Student: The target is the bacterial plasmid maintenance system killer protein: MHIGTFRHRGLKRLYEDDDGSLLPAGSVRKLKAILAALQFADNLSQVQTVPGWKLHPLRGGRKGQYSITVTGNWRVTFTFKGNVVTDLNFEDYH

The starting nanobody, numbered sequentially along its chain, is: DVQLVESGGGSVQAGGSLRLSCAASGKIRRIIIAGWFRQAPGKEREGVAAGTPGERLTYYADSVKGRFTVSLDNAENTVYLQMNSLKPEDTALYYCAARILEPGYYYPSGAKMYWGQGTQVTVSS

In silico complex, binder last:
Amino acid sequence: MHIGTFRHRGLKRLYEDDDGSLLPAGSVRKLKAILAALQFADNLSQVQTVPGWKLHPLRGGRKGQYSITVTGNWRVTFTFKGNVVTDLNFEDYH
Amino acid sequence: DVQLVESGGGSVQAGGSLRLSCAASGKIRRIIIAGWFRQAPGKEREGVAAGTPGERLTYYADSVKGRFTVSLDNAENTVYLQMNSLKPEDTALYYCAARILEPGYYYPSGAKMYWGQGTQVTVSS
């Protein structure tokens, strides 16, 4: 898979510059692991097998997006099309 | 100029072990994400394993889980793949890949993705 675009500035800085300063310190290690998996896995089904990440598609107005659990209510979300991960975001999920 | 050079490939019988190395050279501030891909003849390139410095949470393809271990030595800027219990279907050209942060502040980005030339692994039954 290929990582294309980011919605979240802090996640972009972590990916491009190894700069976790705009992210919760306790989440930086798992966010790096998620980015590594998205970069090196061939498809989402291989990422879906990671325990505790709970990778799943979103519904309704967010159809076409996917979610990975980081901690508590916090999620990494993204769009996946043509083997490209886009609109990567780190958000509080209500 | 950053370069990745793989070594440690070769021929081994099924059930054997190999350790691949990937040395990064050039202007390197930090390796951010590193891992391995492989390509067998007539097949598409596939992801094998990936990790980050000091992380317990790493990615492994299902076909290699429990047999392969990726690791990164930050002091030596070297990425390793320990391959145990090798099978004939592991026969492939193995490529190292890494996102590497170079020193200095240049547009458009700090870290870039680099690829090695590949090292052949051949597993005979």
């Amino acid at each position: 898979m290929h990582i294309g675009t980011f919605r979240h500035r802090g996640l972009k800085r972590l990916y491009e510059d190894d700069d976790g300063s705009l992210l919760p310190a306790g989440s930086v290690r798992k966010l790096k692991a998620i980015l590594a998996a998205l970069q090196f896995a061939d498809n989402l089904s291989q990422v879906q097998t990671v325990p505790g990440w709970k990778l799943h598609p979103l519904r309704g107005g967010r159809k076409g997006q996917y979610s990975i659990t980081v901690t508590g209510n916090w999620r990494v979300t993204f769009t996946f099309k043509g083997n490209v991960v886009t609109d990567l975001n780190f958000e509080d999920y209500h | 100029d950053v370069q990745l050079v793989e070594s440690g490939g070769g021929s081994v019988q099924a059930g054997g072990s190999l350790r691949l190395s990937c040395a990064a050279s050039g202007k390197i501030r930090r390796i951010i994400i590193a891992g391995w891909f492989r390509q067998a003849p007539g097949k598409e390139r596939e992801g094998v394993a990936a990790g980050t410095p000091g992380e317990r949470l790493t990615y492994y393809a299902d076909s290699v889980k429990g047999r392969f271990t990726v690791s990164l030595d930050n002091a030596e800027n070297t990425v390793y793949l320990q391959m145990n219990s090798l099978k004939p279907e592991d026969t492939a050209l193995y490529y190292c890949a890494a996102r590497i942060l170079e020193p200095g502040y240049y547009y458009p980005s700090g870290a870039k993705m680099y690829w090695g030339q590949g090292t052949q692994v051949t597993v005979s039954s």

Tutor: Every structure and binding effect here is computed rather than measured.

Student: The first mutant combines G54S, Y59I and G110E. In the binder's CDR2, Gly54 grazes target Arg29, while Tyr59 lies against target Ala37, Phe40 and Ala41 and hydrogen-bonds to Gln46. Gly110 in CDR3 brushes target Glu16 and Asp17. Is binding tighter or looser?

Tutor: Far looser, by prediction, with no reliable pose. Isoleucine cannot supply tyrosine's hydrogen bond, and glutamate might repel the two acids, but the effects can't be separated.

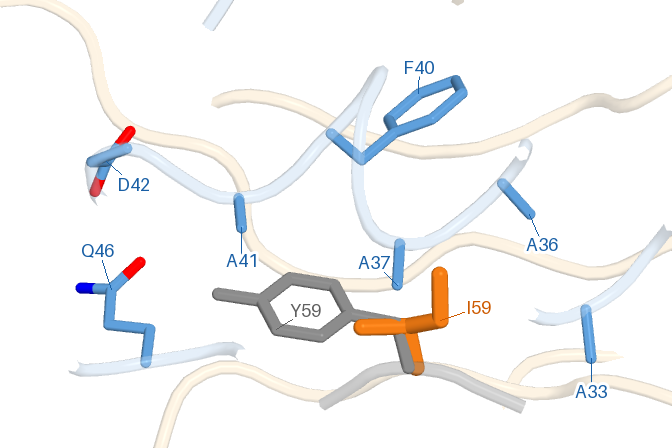
Y59I is overlaid on the earlier pose near target Ala37, Phe40 and Gln46, with the old side chain gray, the new one orange and target residues blue. Throughout, dashed lines are the polar contacts of just the one model drawn; the description keeps to bonds found in a majority of the models.

Student: Estimate the effect of R30F, Y59H and L101A. Besides Tyr59, these replace CDR1's Arg30, salt-bridged to target Asp18, and CDR3's Leu101, resting on target Asp17.

Tutor: They likely impair binding severely, leaving no dependable complex. Losing a charge pair and shrinking two contacting side chains could each contribute.

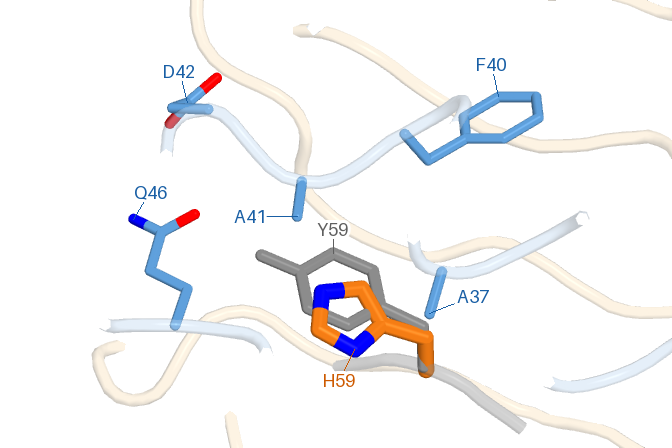
Y59H is overlaid on the earlier pose near target Phe40 and Gln46.

Student: Evaluate Y59R, R99H and L101V. The newcomer here, CDR3's Arg99, lies against target Tyr15 and hydrogen-bonds to it, backbone included.

Tutor: Predicted affinity falls sharply, and the pose is uncertain. Histidine may not reach Tyr15. All three mutants so far replace Tyr59, but never alone, so its importance remains a suspicion.

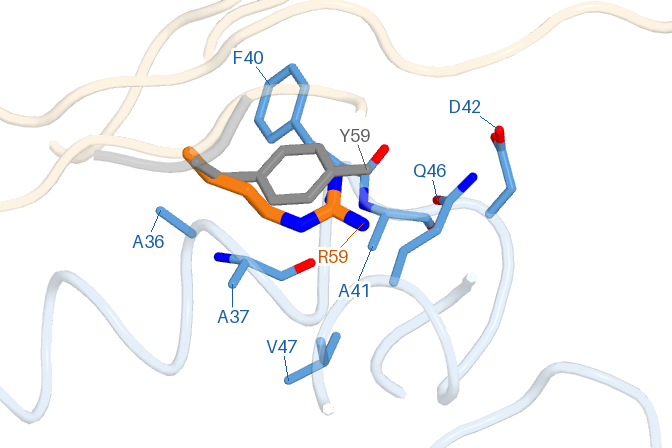
Y59R is overlaid on the earlier pose near target Phe40 and Gln46.

Student: The binder's Gly35, in CDR1, only just meets target Phe40. Does G35A tighten or loosen binding?

Tutor: It is expected to loosen it greatly, and no trustworthy pose emerges. Several binder residues surround Phe40, so even one added methyl may crowd the pocket.

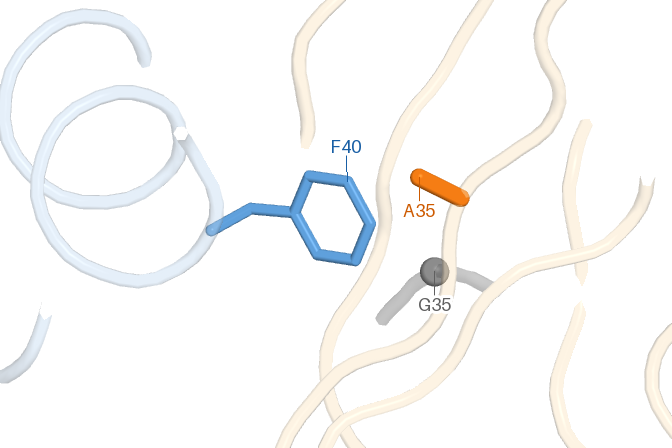
G35A is shown beside target Phe40.

Student: What is your estimate for L57G? This CDR2 leucine makes glancing contact with target Lys30 and Ala33.

Tutor: It likely improves binding. Gly57 has no lasting target contact, but the neighboring Thr58 now settles against target Ala33. Glycine's flexibility may let the loop sit better. This becomes the baseline.

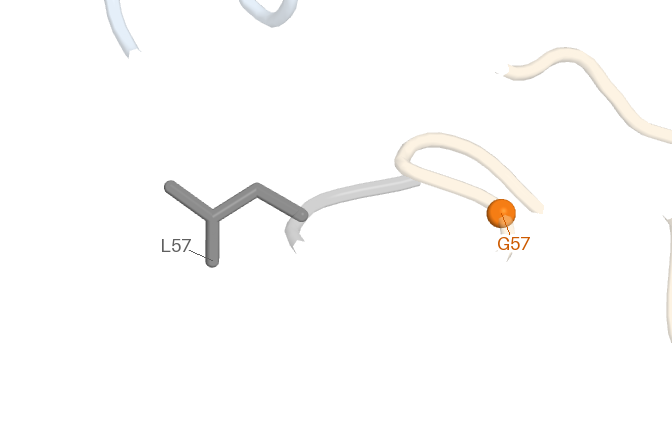
L57G is shown with the old binder overlaid on the new pose and no target residue close enough to draw.

Student: Evaluate G110K, at the binder glycine that skims target Glu16 and Asp17.

Tutor: Computed affinity drops steeply, with no credible pose. Lysine would seem to suit two acids, so the contacts don't explain this.

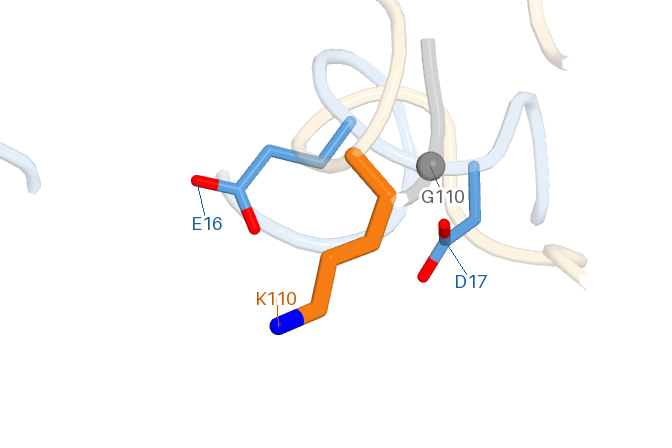
G110K is overlaid on the earlier pose near target Glu16 and Asp17.

Student: CDR1's Ile32 leans on target Asp18. Does I32D bind more tightly or more loosely than the baseline?

Tutor: Much more loosely, in the prediction, and its placement is unresolved. Aspartate probably sacrifices packing while setting one negative charge beside another.

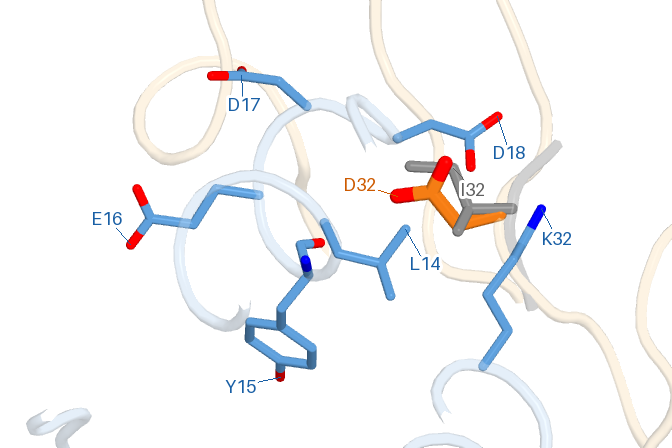
I32D is overlaid on the earlier pose near target Tyr15 and Asp18.

Student: Estimate R30S, A50L and G110L together. Binder Arg30 pairs with target Asp18, Ala50 in CDR2 touches target Phe40, and Gly110 skirts the acidic pair.

Tutor: They likely impair binding badly, giving no reliable complex. Serine cannot keep the salt bridge, and leucine may crowd Phe40, though no single cause is isolated.

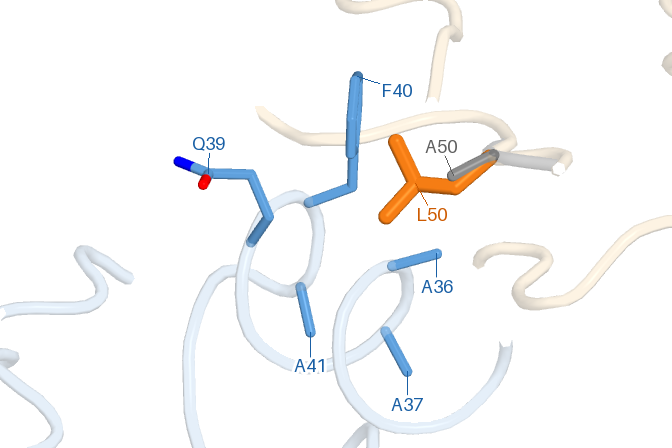
A50L is overlaid on the earlier pose near target Ala36 and Phe40.

Student: Evaluate E102R, P103E and G110K, all in CDR3. Glu102 and Pro103 have no persistent target contact, and Gly110 lightly touches target Glu16 and Asp17.

Tutor: Predicted affinity increases, and all three enter the baseline. Lys110 lies against target Glu16 and forms a salt bridge with it, while Arg102 and Glu103 still make no stable contact. Since G110K alone fares so poorly, one or both partners may reshape the loop to accommodate lysine.

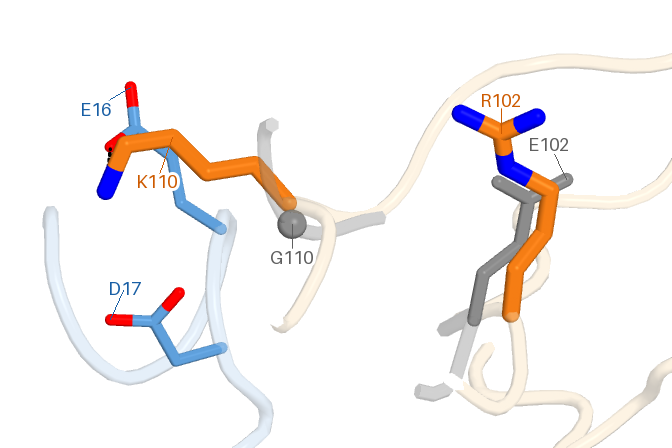
G110K and E102R are shown with target Glu16 and Asp17.

Student: Is A50I tighter or looser? The binder's alanine sits against target Phe40.

Tutor: Far looser, as modelled, with no convincing pose. A branched side chain probably takes space that Phe40 needs, which also fits the mutant containing A50L.

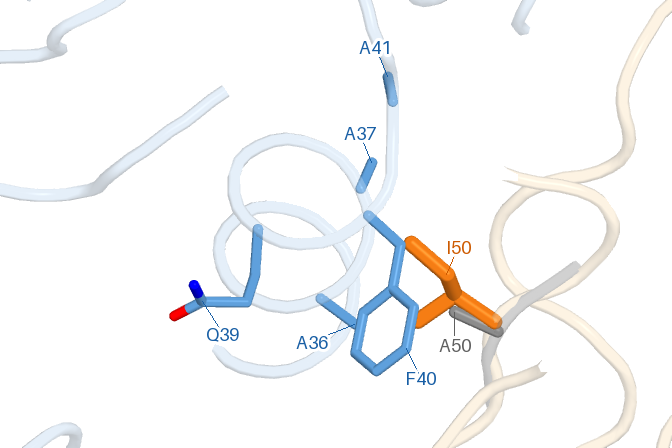
A50I is overlaid on the earlier pose near target Ala36 and Phe40.

Student: Estimate what I32F does where the binder's isoleucine meets target Asp18.

Tutor: It likely improves binding. Phe32 keeps that contact and also reaches target Tyr15, plausibly because its ring offers a broader packing surface. Elsewhere, binder Ala50 gains contact with target Ala36, and Leu101 rests on target Asp17 again. The baseline takes this substitution.

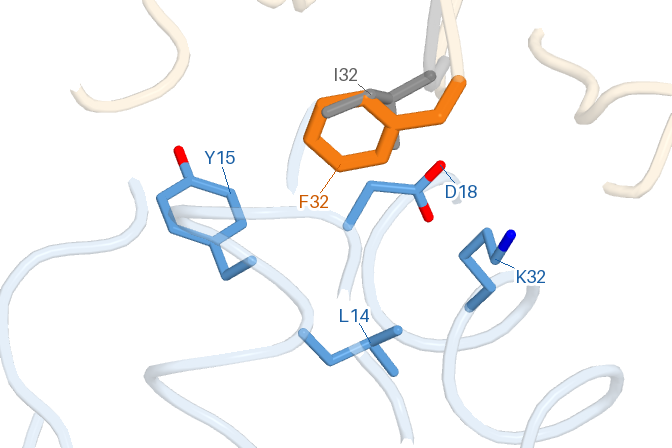
I32F is shown near target Tyr15 and Asp18.

Student: Evaluate M113R. This CDR3 methionine nestles against target Gln39 and Phe40.

Tutor: There is no discernible effect on predicted affinity. Arginine trades that packing for a hydrogen bond to the backbone of target Gln39, apparently an even exchange. Met113 stays.

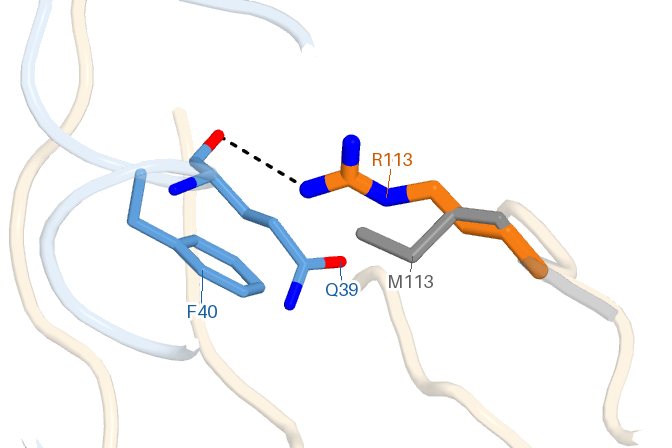
M113R is shown beside target Gln39 and Phe40.

Student: Does R99W tighten or loosen binding, given the binder arginine's packing and hydrogen bonds with target Tyr15?

Tutor: It is predicted to loosen it drastically, leaving the pose undetermined. A rigid, bulky tryptophan probably cannot reproduce arginine's long reach and multiple hydrogen-bond donors.

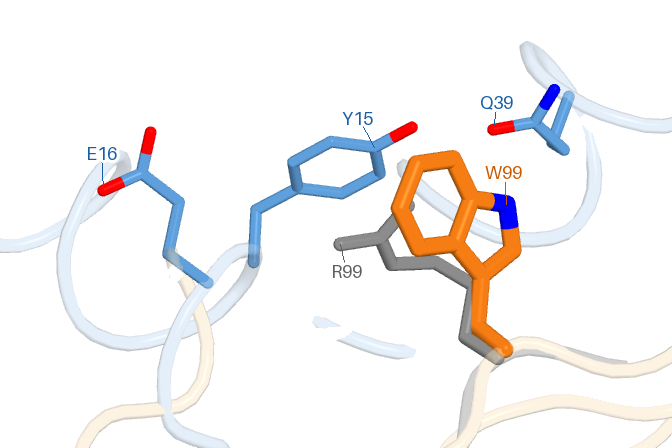
R99W is overlaid on the earlier pose near target Tyr15 and Glu16.

Student: Estimate K110H. In the current baseline, binder Lys110 touches target Glu16, and its salt bridge is with Asp17.

Tutor: It likely maintains binding. Histidine hydrogen-bonds to target Asp17, suggesting that a polar partner can serve in this loop without a full positive charge. Lys110 is retained.

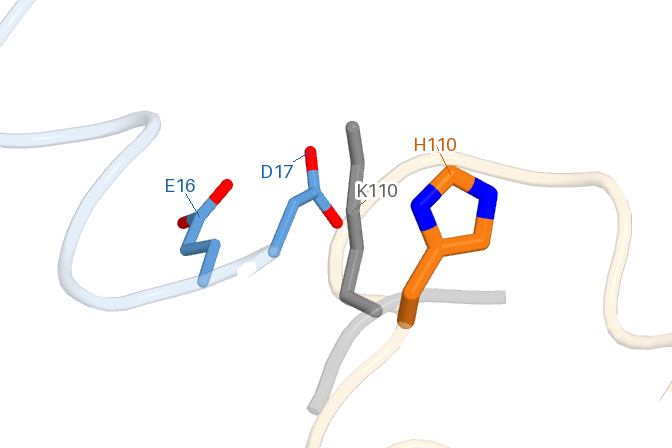
K110H is shown beside target Glu16 and Asp17.

Student: Evaluate E55D. This CDR2 glutamate lies along target Arg29 and forms a salt bridge with it.

Tutor: Computed affinity is about the same. The shorter aspartate loses the packing but preserves the salt bridge, so charge seems to matter more than length. Glu55 remains.

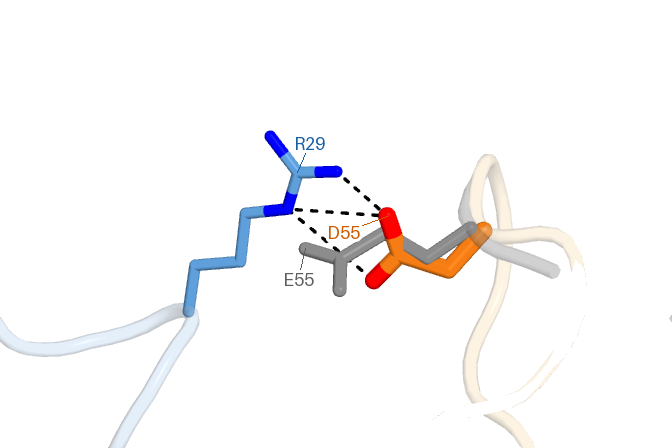
E55D is shown beside target Arg29.

Student: Binder Phe32 contacts target Tyr15 and Asp18. Is F32D tighter or looser?

Tutor: Much looser, by prediction, with no dependable pose. As with I32D, a small acid probably gives up nonpolar contact and repels Asp18.

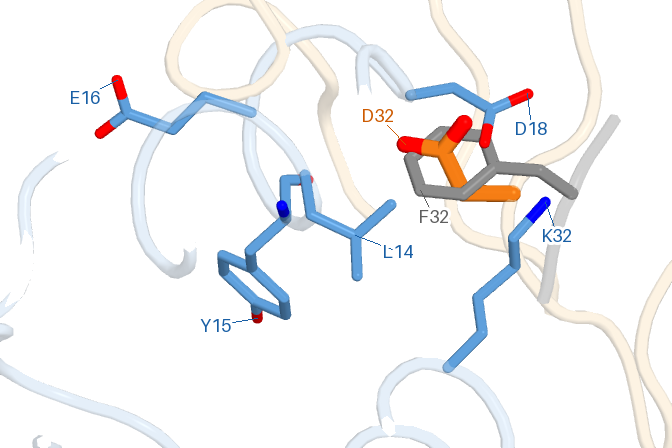
F32D is overlaid on the earlier pose near target Tyr15 and Asp18.

Student: Estimate the effect of A97W, where the CDR3 alanine touches target Phe40.

Tutor: It likely impairs binding severely, and no reliable complex results. Tryptophan may fill the space that Phe40 occupies.

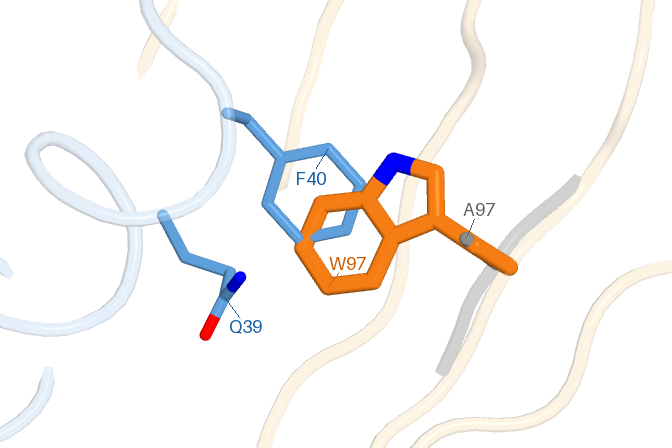
A97W is overlaid on the earlier pose near target Gln39 and Phe40.

Student: Which design is best overall?

Tutor: The one carrying I32F, L57G, E102R, P103E and G110K. It has a confidently modelled interface and is predicted to bind far better than the starting nanobody.

Its sequence is: DVQLVESGGGSVQAGGSLRLSCAASGKIRRIFIAGWFRQAPGKEREGVAAGTPGERGTYYADSVKGRFTVSLDNAENTVYLQMNSLKPEDTALYYCAARILREGYYYPSKAKMYWGQGTQVTVSS

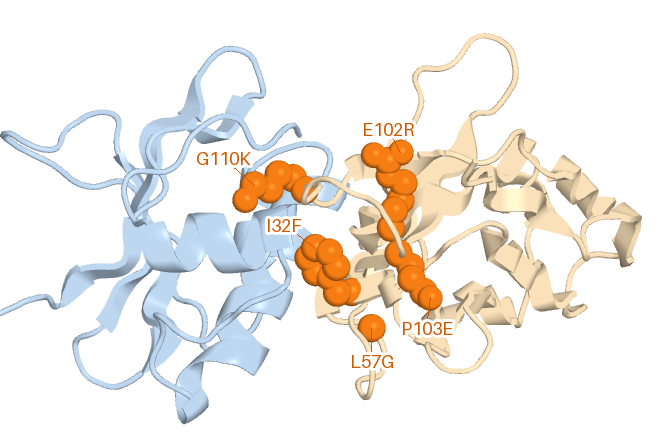
The final complex is shown with the target pale blue, the binder pale orange and side chains that differ from the start as orange spheres.

Student: What does this target want from a binder?

Tutor: The predictions favor a roomy pocket for target Phe40, with small residues at binder positions 35, 50 and 97, and packing from Ile33, Phe37, Tyr59 and Met113. Arginine also serves at 113. Tyr59 adds a hydrogen bond to target Gln46, though its individual contribution is untested.

Along the target's stretch from Tyr15 to Asp18, they favor an aromatic ring at binder position 32 and hydrogen-bonding Arg99. Arg30 supplies a salt bridge, but is only ever replaced alongside other residues. Lysine or histidine suits position 110 when Arg102 and Glu103 are present. In CDR2, either acid at 55 complements target Arg29, and glycine is preferred to leucine at 57.

They disfavor enlarging the small residues around Phe40, aspartate at 32, tryptophan at 99, and lysine at 110 without the accompanying loop substitutions.